Q: How can a binder cover an oily patch of helix, satisfy the charges around its rim and pair with an exposed strand, all at once? That is the problem posed by this site on the addiction module toxin RelE from Coriobacteriia.

The target sequence is: MNYTEGFLDDAAAIWSERVKRSLVQALAALESFPEIGSTDVADSIRERYGSEVRKMTVGSFILVYEYDRTADEVWVYGLVPMRRAR

The starting design, a 92-residue minibinder, is: PSGSAERRFEEAVEKLRLYSELAAELARELAKQGLLKRGYIRVIARNVPPEVVEEFARRYLREDATLRYEAGKYVIEMPGVRIEPFLPPDAQ

The two are predicted to dock like this:
Amino acid sequence: MNYTEGFLDDAAAIWSERVKRSLVQALAALESFPEIGSTDVADSIRERYGSEVRKMTVGSFILVYEYDRTADEVWVYGLVPMRRAR
Amino acid sequence: PSGSAERRFEEAVEKLRLYSELAAELARELAKQGLLKRGYIRVIARNVPPEVVEEFARRYLREDATLRYEAGKYVIEMPGVRIEPFLPPDAQ
């Protein structure tokens, strides 16, 4: 599983034991089911992260990621407050 | 006049340190849960100049970590983490 500096910036800003536990659970789900996330993302999210991204809930945040089916690789791009990710 | 550039360089080096520490913590948590299948997580740190990587390595590289040069890029290897700092020709 691949991570970007953008995700690490997001995570650092809100890092806590609760966020860490929720995030680890979400990453576990992605490891097994990379297409589990919704493709119904806000236009602002598509503009920032690309048109092929998916979202999934992590506590009060949305984990933004992409699954490259051809390479069978997951790219974790961001962790955005849910209010800004509708 | 060069103080702004020096400040940006220092901030970049410290940011790479922060990334390495957070990635290591995440990797440890994933390993505890049996989720670190390859034994490491991979981090792509874009827009990190090679001179920032070199200074990071000089300041913070531990005996359990290695700086390698691979296919024209520096790679930082630490227990559970592989960081590929890269200055792309295109923005992300």
């Amino acid at each position: 599983m691949n991570y970007t500096e953008g995700f690490l910036d997001d995570a650092a800003a809100i890092w806590s034991e609760r966020v860490k536990r929720s995030l680890v659970q979400a990453l576990a789900a992605l490891e097994s089911f990379p297409e589990i996330g919704s493709t119904d993302v806000a236009d602002s999210i598509r503009e920032r992260y690309g048109s092929e991204v998916r979202k999934m809930t992590v506590g009060s945040f949305i984990l933004v990621y992409e699954y490259d089916r051809t390479a069978d690789e997951v790219w974790v791009y961001g962790l955005v407050p849910m209010r800004r990710a509708r | 006049p060069s103080g702004s550039a020096e400040r940006r360089f220092e901030e970049a080096v410290e940011k790479l340190r922060l990334y390495s520490e957070l990635a290591a913590e995440l990797a440890r948590e994933l390993a505890k849960q049996g989720l670190l299948k390859r034994g490491y997580i991979r981090v792509i740190a874009r827009n990190v100049p090679p001179e920032v990587v070199e200074e990071f390595a000089r300041r913070y590289l531990r005996e359990d970590a290695t700086l390698r040069y691979e296919a024209g890029k520096y790679v930082i290897e630490m227990p559970g983490v592989r960081i590929e700092p890269f200055l792309p020709p295109d923005a992300q």

A: The binder lays its first helix against the target's helices and runs its first strand along the target's N-terminal strand. All structures and outcomes here come from computed predictions of the interface, with no affinity measured. Each mutant is compared with the parent, meaning the best design so far.

Q: The binder ends in a loop at Q92, which has no steady contact with the target. If Q to Y at position 92 were adopted, would it be worth keeping?

A: Not especially; predicted binding barely changes. Y92 finds no lasting partner either, which probably explains the indifference. Elsewhere, binder Q33 loses touch with target V24. The parent stays.

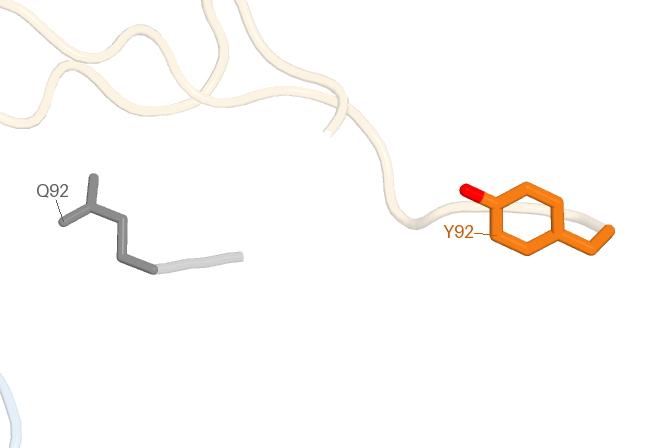
Q to Y at position 92, with the old binder overlaid on the new pose, the old side chain gray and the new orange; target residues, blue in close-ups, are too distant to appear. Dashes in these pictures mark polar contacts in a single prediction; the text follows the consensus of the predictions, so the two can differ.

Q: In the binder's first helix, L26 rests against target Y3 and L27. Does L to F at position 26 give the target a stronger partner than the parent?

A: No, a weaker one is predicted. F26 meets target F7, L8, W15 and L23 instead, and binder R42 loses its backbone hydrogen bond to target M1. The ring suits these oily surroundings chemically, but its bulk may shift how the binder sits.

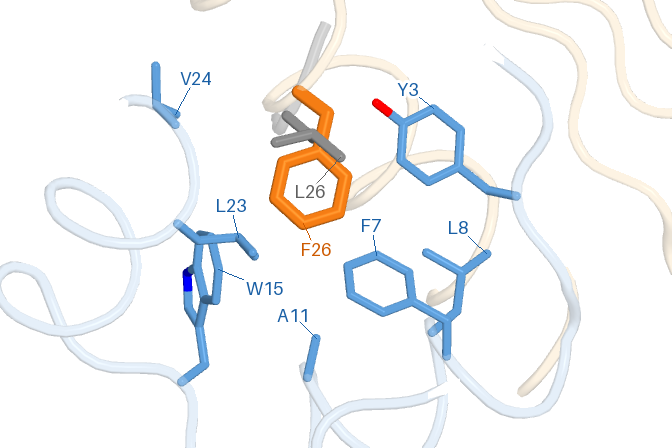
L to F at position 26, among target Y3, F7, L8, W15 and L23.

Q: Binder I44, in the first strand, makes backbone hydrogen bonds with target Y3 and E5 and leans on W75. What happens with I to S at position 44?

A: Binding is expected to stay level, so the parent stands. Serine gives up the W75 contact but keeps the backbone bonds, suggesting that strand pairing here does not need a large side chain.

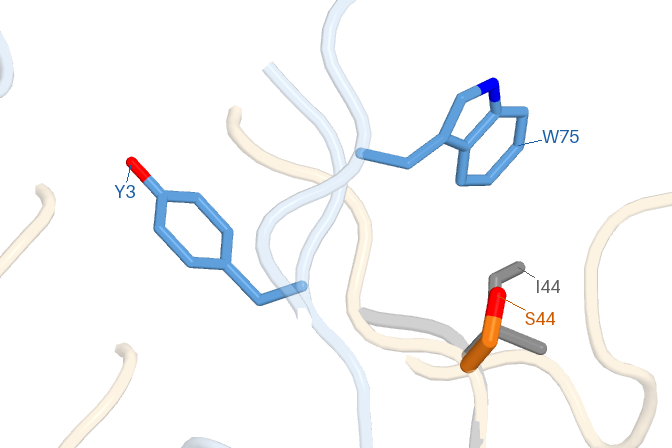
I to S at position 44, beside target Y3 and W75.

Q: Back at the binder's terminal Q92, with no steady target partner, should Q to H at position 92 be avoided?

A: Not necessarily; it is computed to be neutral, and is not carried forward. Histidine also stays clear of the target. A salt bridge appears between binder R38 and target E73, without evident benefit.

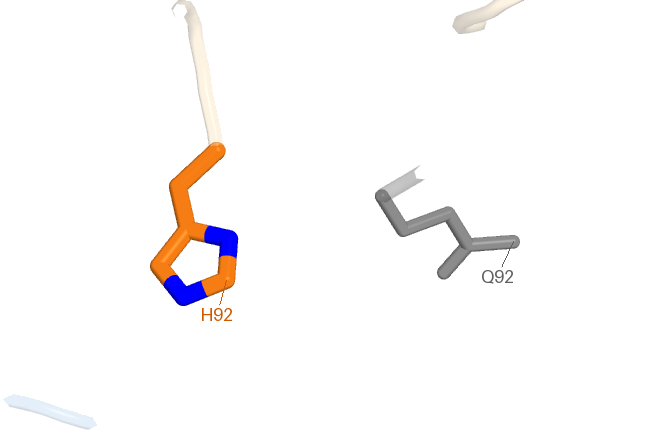
Q to H at position 92, with the old binder overlaid on the new pose and no target residue near enough to draw.

Q: In the binder's strand, R42 pairs its backbone with target M1 and Y3, touches and hydrogen-bonds to N2, and forms a salt bridge with E73. Does R to V at position 42 hurt?

A: Yes, it hurts predicted binding. Only the backbone pairing with Y3 survives. Valine is short and has neither charge nor side-chain hydrogen-bond donors, so the lost polar contacts are a likely cause.

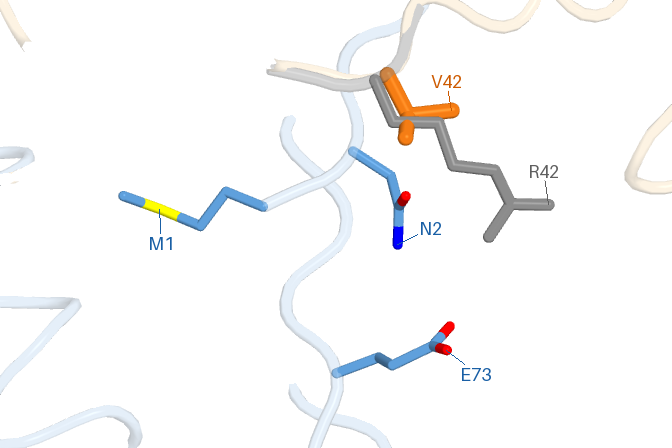
R to V at position 42, with target M1, N2 and E73.

Q: Binder L35 sits in the loop after the first helix, against target A28. L to F at position 35: keep or toss?

A: Either, since modelled binding is unaffected; the parent retains leucine. F35 still meets A28. Binder L26 trades target Y3 for W15, and binder Q33 leaves target V24. The larger ring gains no partner, so its extra surface seems to go unused.

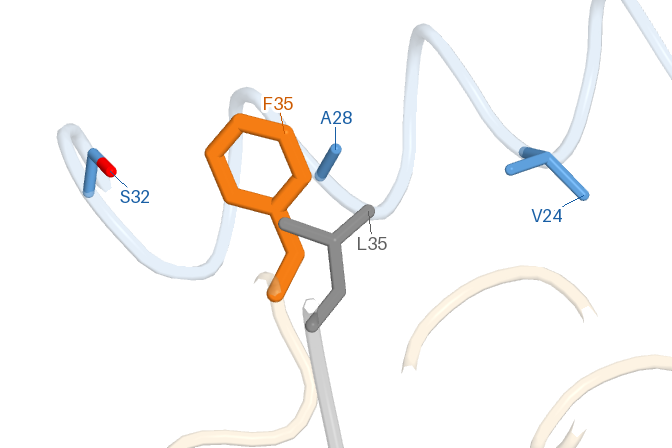
L to F at position 35, near target V24, A28 and S32.

Q: In the same loop, binder K37 lies against target E31 and forms a salt bridge with it. Would K to R at position 37 be worth keeping?

A: Not especially; computed binding hardly moves, and the parent stays. Arginine preserves the contact and the salt bridge, though binder Q33 parts from target V24. Either long, positive side chain appears to serve.

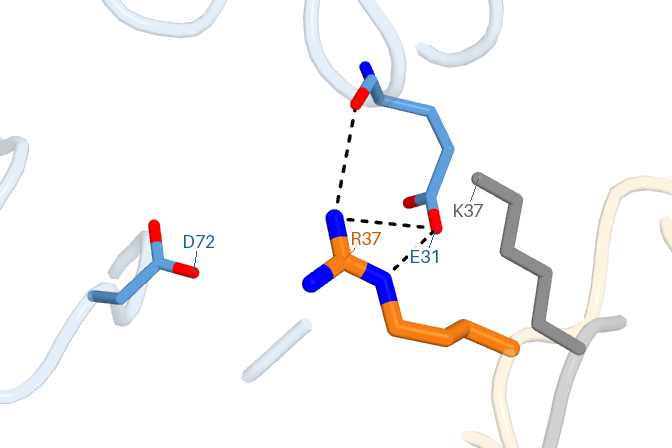
K to R at position 37, with target E31 and D72.

Q: Returning to binder L35 and its contact with target A28, does L to A at position 35 make a stronger partner?

A: Yes, a stronger one is predicted, and this mutant becomes the parent. A35 still touches A28. Binder L30 now reaches target A28 too, binder K37 gains a backbone hydrogen bond to target E31, and binder R38 forms a salt bridge with target E73. A small side chain may let the loop settle in a way that leucine and phenylalanine do not.

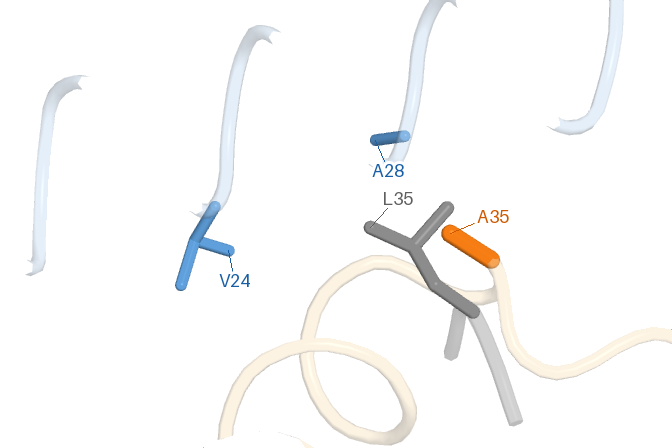
L to A at position 35, facing target V24 and A28.

Q: Binder L22, in the first helix, nestles among target L8, A11, A12 and W15. What happens to binding with L to M at position 22?

A: It probably stays level, by the prediction, so leucine remains. Methionine touches the same residues, and its flexible, nonpolar chain seems to fill the space about as well.

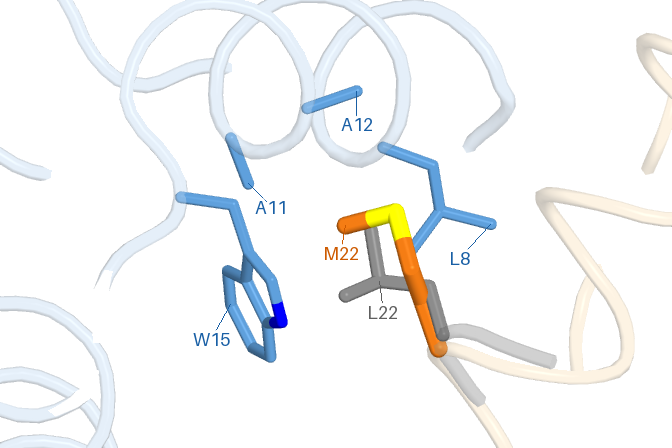
L to M at position 22, surrounded by target L8, A11, A12 and W15.

Q: A helical turn away, binder Y19 lies across target E5, L8 and D9 and hydrogen-bonds to D9. Should Y to K at position 19 be avoided?

A: Yes, predicted binding drops. Lysine forms salt bridges with E5 and D9 and still touches L8, but binder K15 loses its own bridge to target D9. Opposite charges apparently cannot make up for the ring's broad surface and its hydroxyl, perhaps because water competes well for exposed charges.

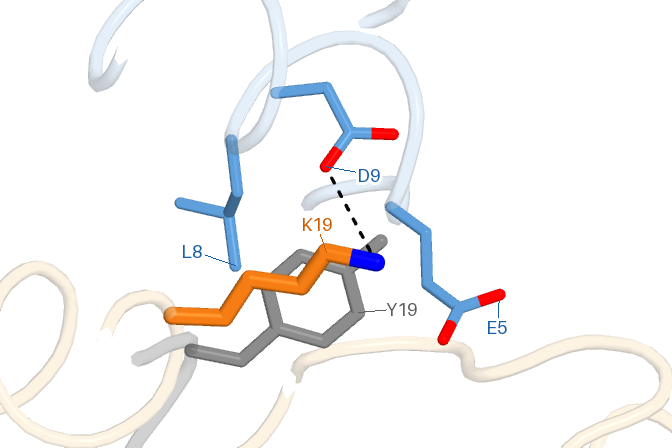
Y to K at position 19, beside target E5, L8 and D9.

Q: From the binder's strand, V43 contacts target L8. Does V to Y at position 43 hurt binding?

A: Yes, the prediction is that it does. Tyrosine reaches target E5 as well as L8, but the salt bridge from binder K15 to target D9 goes, as do hydrogen bonds from binder E25 and K37 to target W15 and E31, respectively. The ring may be too large, nudging the partners out of alignment.

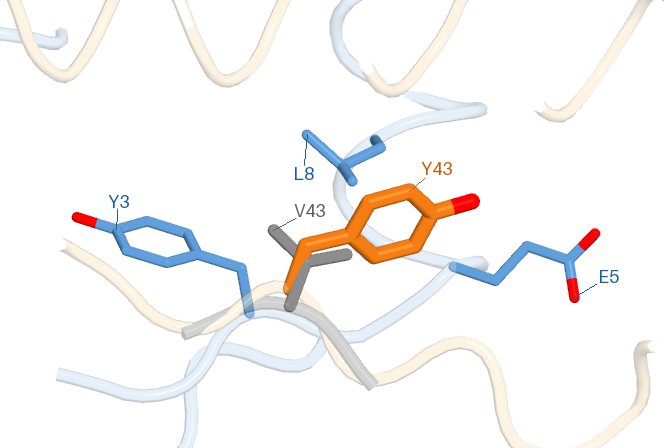
V to Y at position 43, with target Y3, E5 and L8.

Q: On that strand, binder I41 sits against target Y3. I to Y at position 41: keep or toss?

A: Toss; modelled binding worsens. Y41 keeps Y3 and adds target M1, while binder L30 gains target V24 and binder A45 gains target E5. However, binder L22 loses target L8, and binder E25 comes away from target W15. Extra bulk on the strand seems to cost the helix part of its fit.

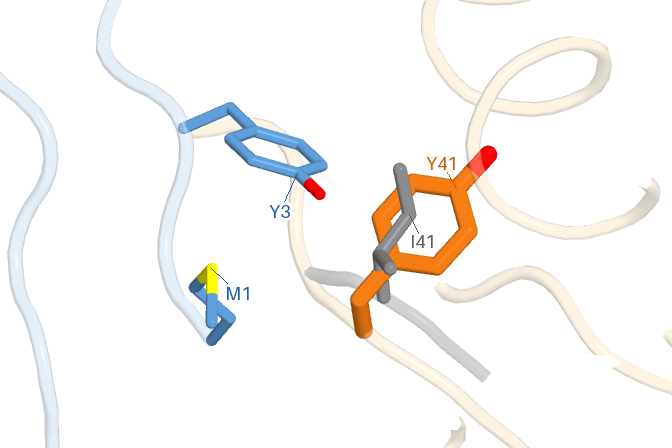
I to Y at position 41, next to target M1 and Y3.

Q: Binder I44 still pairs its backbone with target Y3 and E5 and touches W75. If I to V at position 44 were adopted, would it be worth keeping?

A: Yes, predicted binding improves, and the new parent carries both A35 and V44. Valine keeps the Y3 pairing and the W75 contact, though the backbone bond to E5 disappears. The contacts alone do not explain the gain. Possibly valine fits more easily than isoleucine while retaining the strand-favoring branch and oily surface that serine lacks.

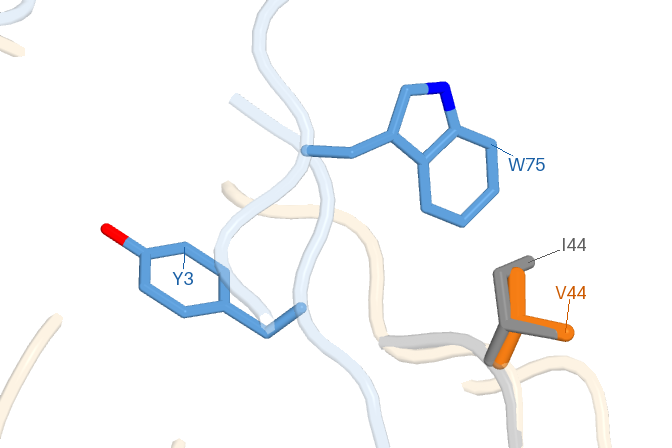
I to V at position 44, beside target Y3 and W75.

Q: In this parent, binder Y19 still covers target E5, L8 and D9, with its hydrogen bond to D9. Does Y to K at position 19 give the target a stronger partner in this setting?

A: No, a far weaker one, as computed. Lysine touches L8 and forms a salt bridge with D9, but has no hold on E5. Its showing in both parents suggests that this spot values the tyrosine ring above a complementary charge.

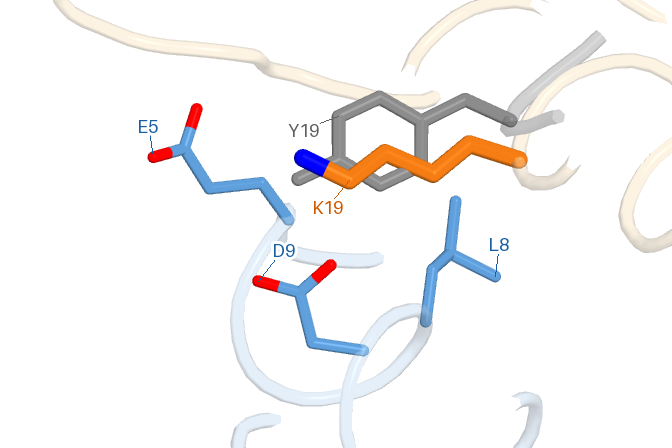
Y to K at position 19 in the newer parent, with target E5, L8 and D9.

Q: Binder L22 remains tucked among target L8, A11, A12 and W15. What happens when the helix carries L to V at position 22?

A: Binding is expected to deteriorate sharply. Valine keeps the other neighbors but misses A11. Binder E25 loses its hydrogen bond to target W15, although binder L26 gains target L23. Since methionine is tolerated, reach probably matters here, and valine's branching next to the backbone also suits a helix less well.

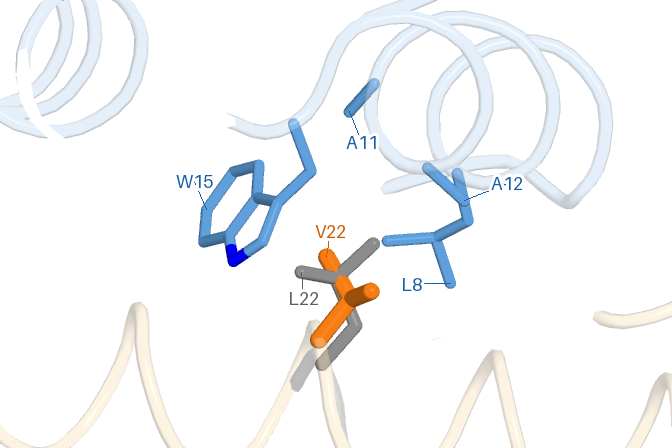
L to V at position 22, among target L8, A11, A12 and W15.

Q: Binder R46, on the first strand, makes a backbone hydrogen bond to target E5. Should R to K at position 46 be avoided?

A: Yes, computed binding falls. Lysine keeps that bond and the positive charge, and binder A45 even gains contact with target E5, so the contacts leave this loss unexplained.

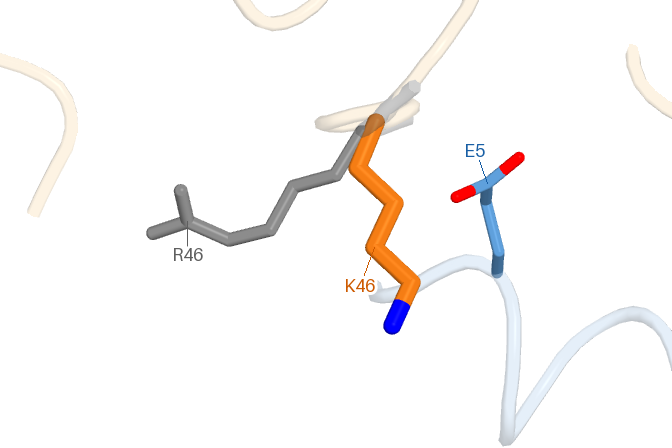
R to K at position 46, near target E5.

Q: Its strand neighbor, binder A45, only grazes target E5. Does A to Y at position 45 hurt?

A: Yes, modelled binding suffers. Tyrosine likewise just brushes E5, and the contacts offer no clear cause. The large ring may be awkward for the binder itself to accommodate.

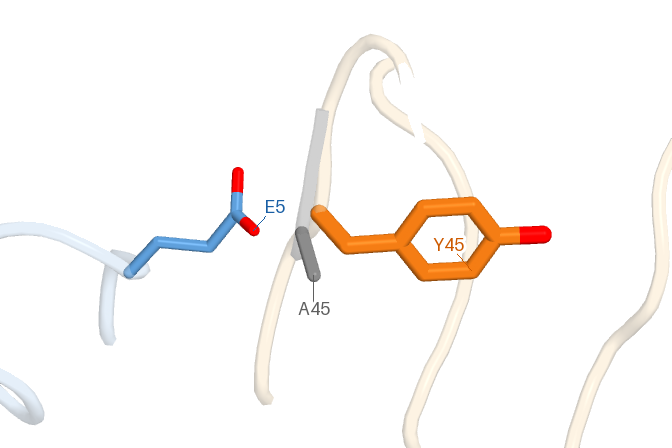
A to Y at position 45, near target E5.

Q: In the first helix, binder L18 makes only glancing contact with target A12. L to A at position 18: keep or toss?

A: Toss; binding is predicted to worsen. Alanine has no steady target contact. So little is visibly lost that the reason is uncertain, though leucine might shelter the edge of the interface or support the helix.

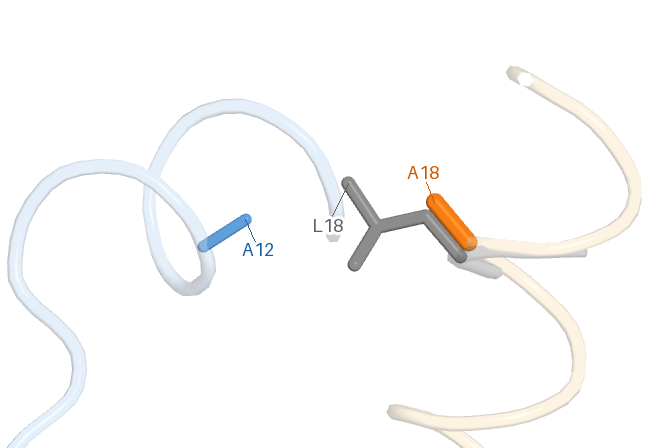
L to A at position 18, with target A12.

Q: In the current parent's strand, R42 pairs its backbone with target M1 and Y3, and both touches and hydrogen-bonds to N2. Would R to Y at position 42 be worth keeping?

A: No, predicted binding declines steeply. Tyrosine keeps the pairing and still touches N2, but without the hydrogen bond. Binder E25 and K37 also lose their hydrogen bonds to target W15 and E31, respectively. Valine and tyrosine both forfeit the bond to N2, which suggests that arginine's long, polar side chain matters here.

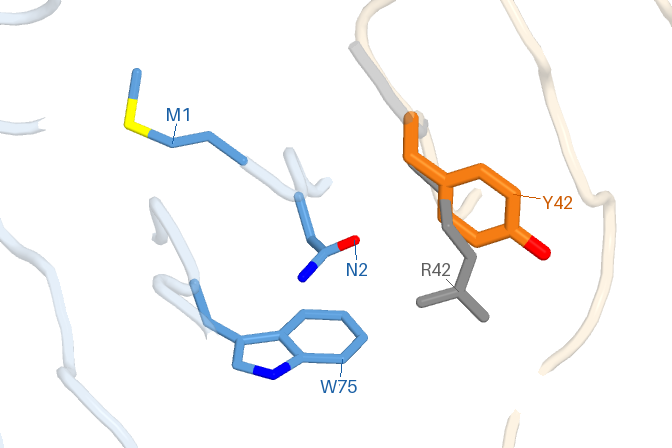
R to Y at position 42, with target M1, N2 and W75.

Q: Which design ranks best overall?

A: The one combining L to A at position 35 with I to V at position 44. It is predicted to bind far better than the start, and its interface is modelled with confidence.

Its sequence is: PSGSAERRFEEAVEKLRLYSELAAELARELAKQGALKRGYIRVVARNVPPEVVEEFARRYLREDATLRYEAGKYVIEMPGVRIEPFLPPDAQ

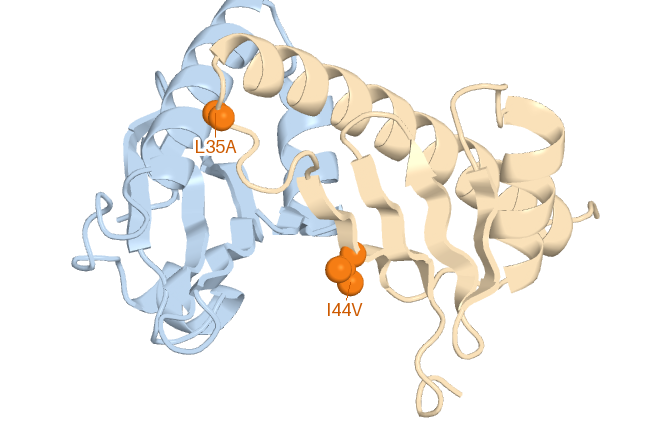
The whole final complex, with the target pale blue, the binder pale orange and the side chains that differ from the start as orange spheres.

Q: What does this target want from a binder?

A: On the helix, the predictions favor nonpolar side chains of the right size: tyrosine at position 19 over target E5, L8 and D9, leucine or methionine at 22 reaching target A11 and W15, and leucine at 26. Around them, binder K15 and E25 pair with target D9 and K20, though no substitution tests those directly. In the loop, the preference is for a small alanine at 35 against target A28, with lysine or arginine acceptable at 37 beside target E31.

On the strand, they favor backbone pairing with target M1 and Y3, modest branched side chains at binder I41, V43 and V44, and arginine at 42, bonded to target N2. They also favor retaining binder L18, A45 and R46, for less evident reasons, while position 92 appears indifferent. They argue against lysine at 19, a shortened side chain at 22, valine or tyrosine at 42, and bulky rings at 26, 41, 43 or 45. A contact gained locally can come with losses across the rest of the interface.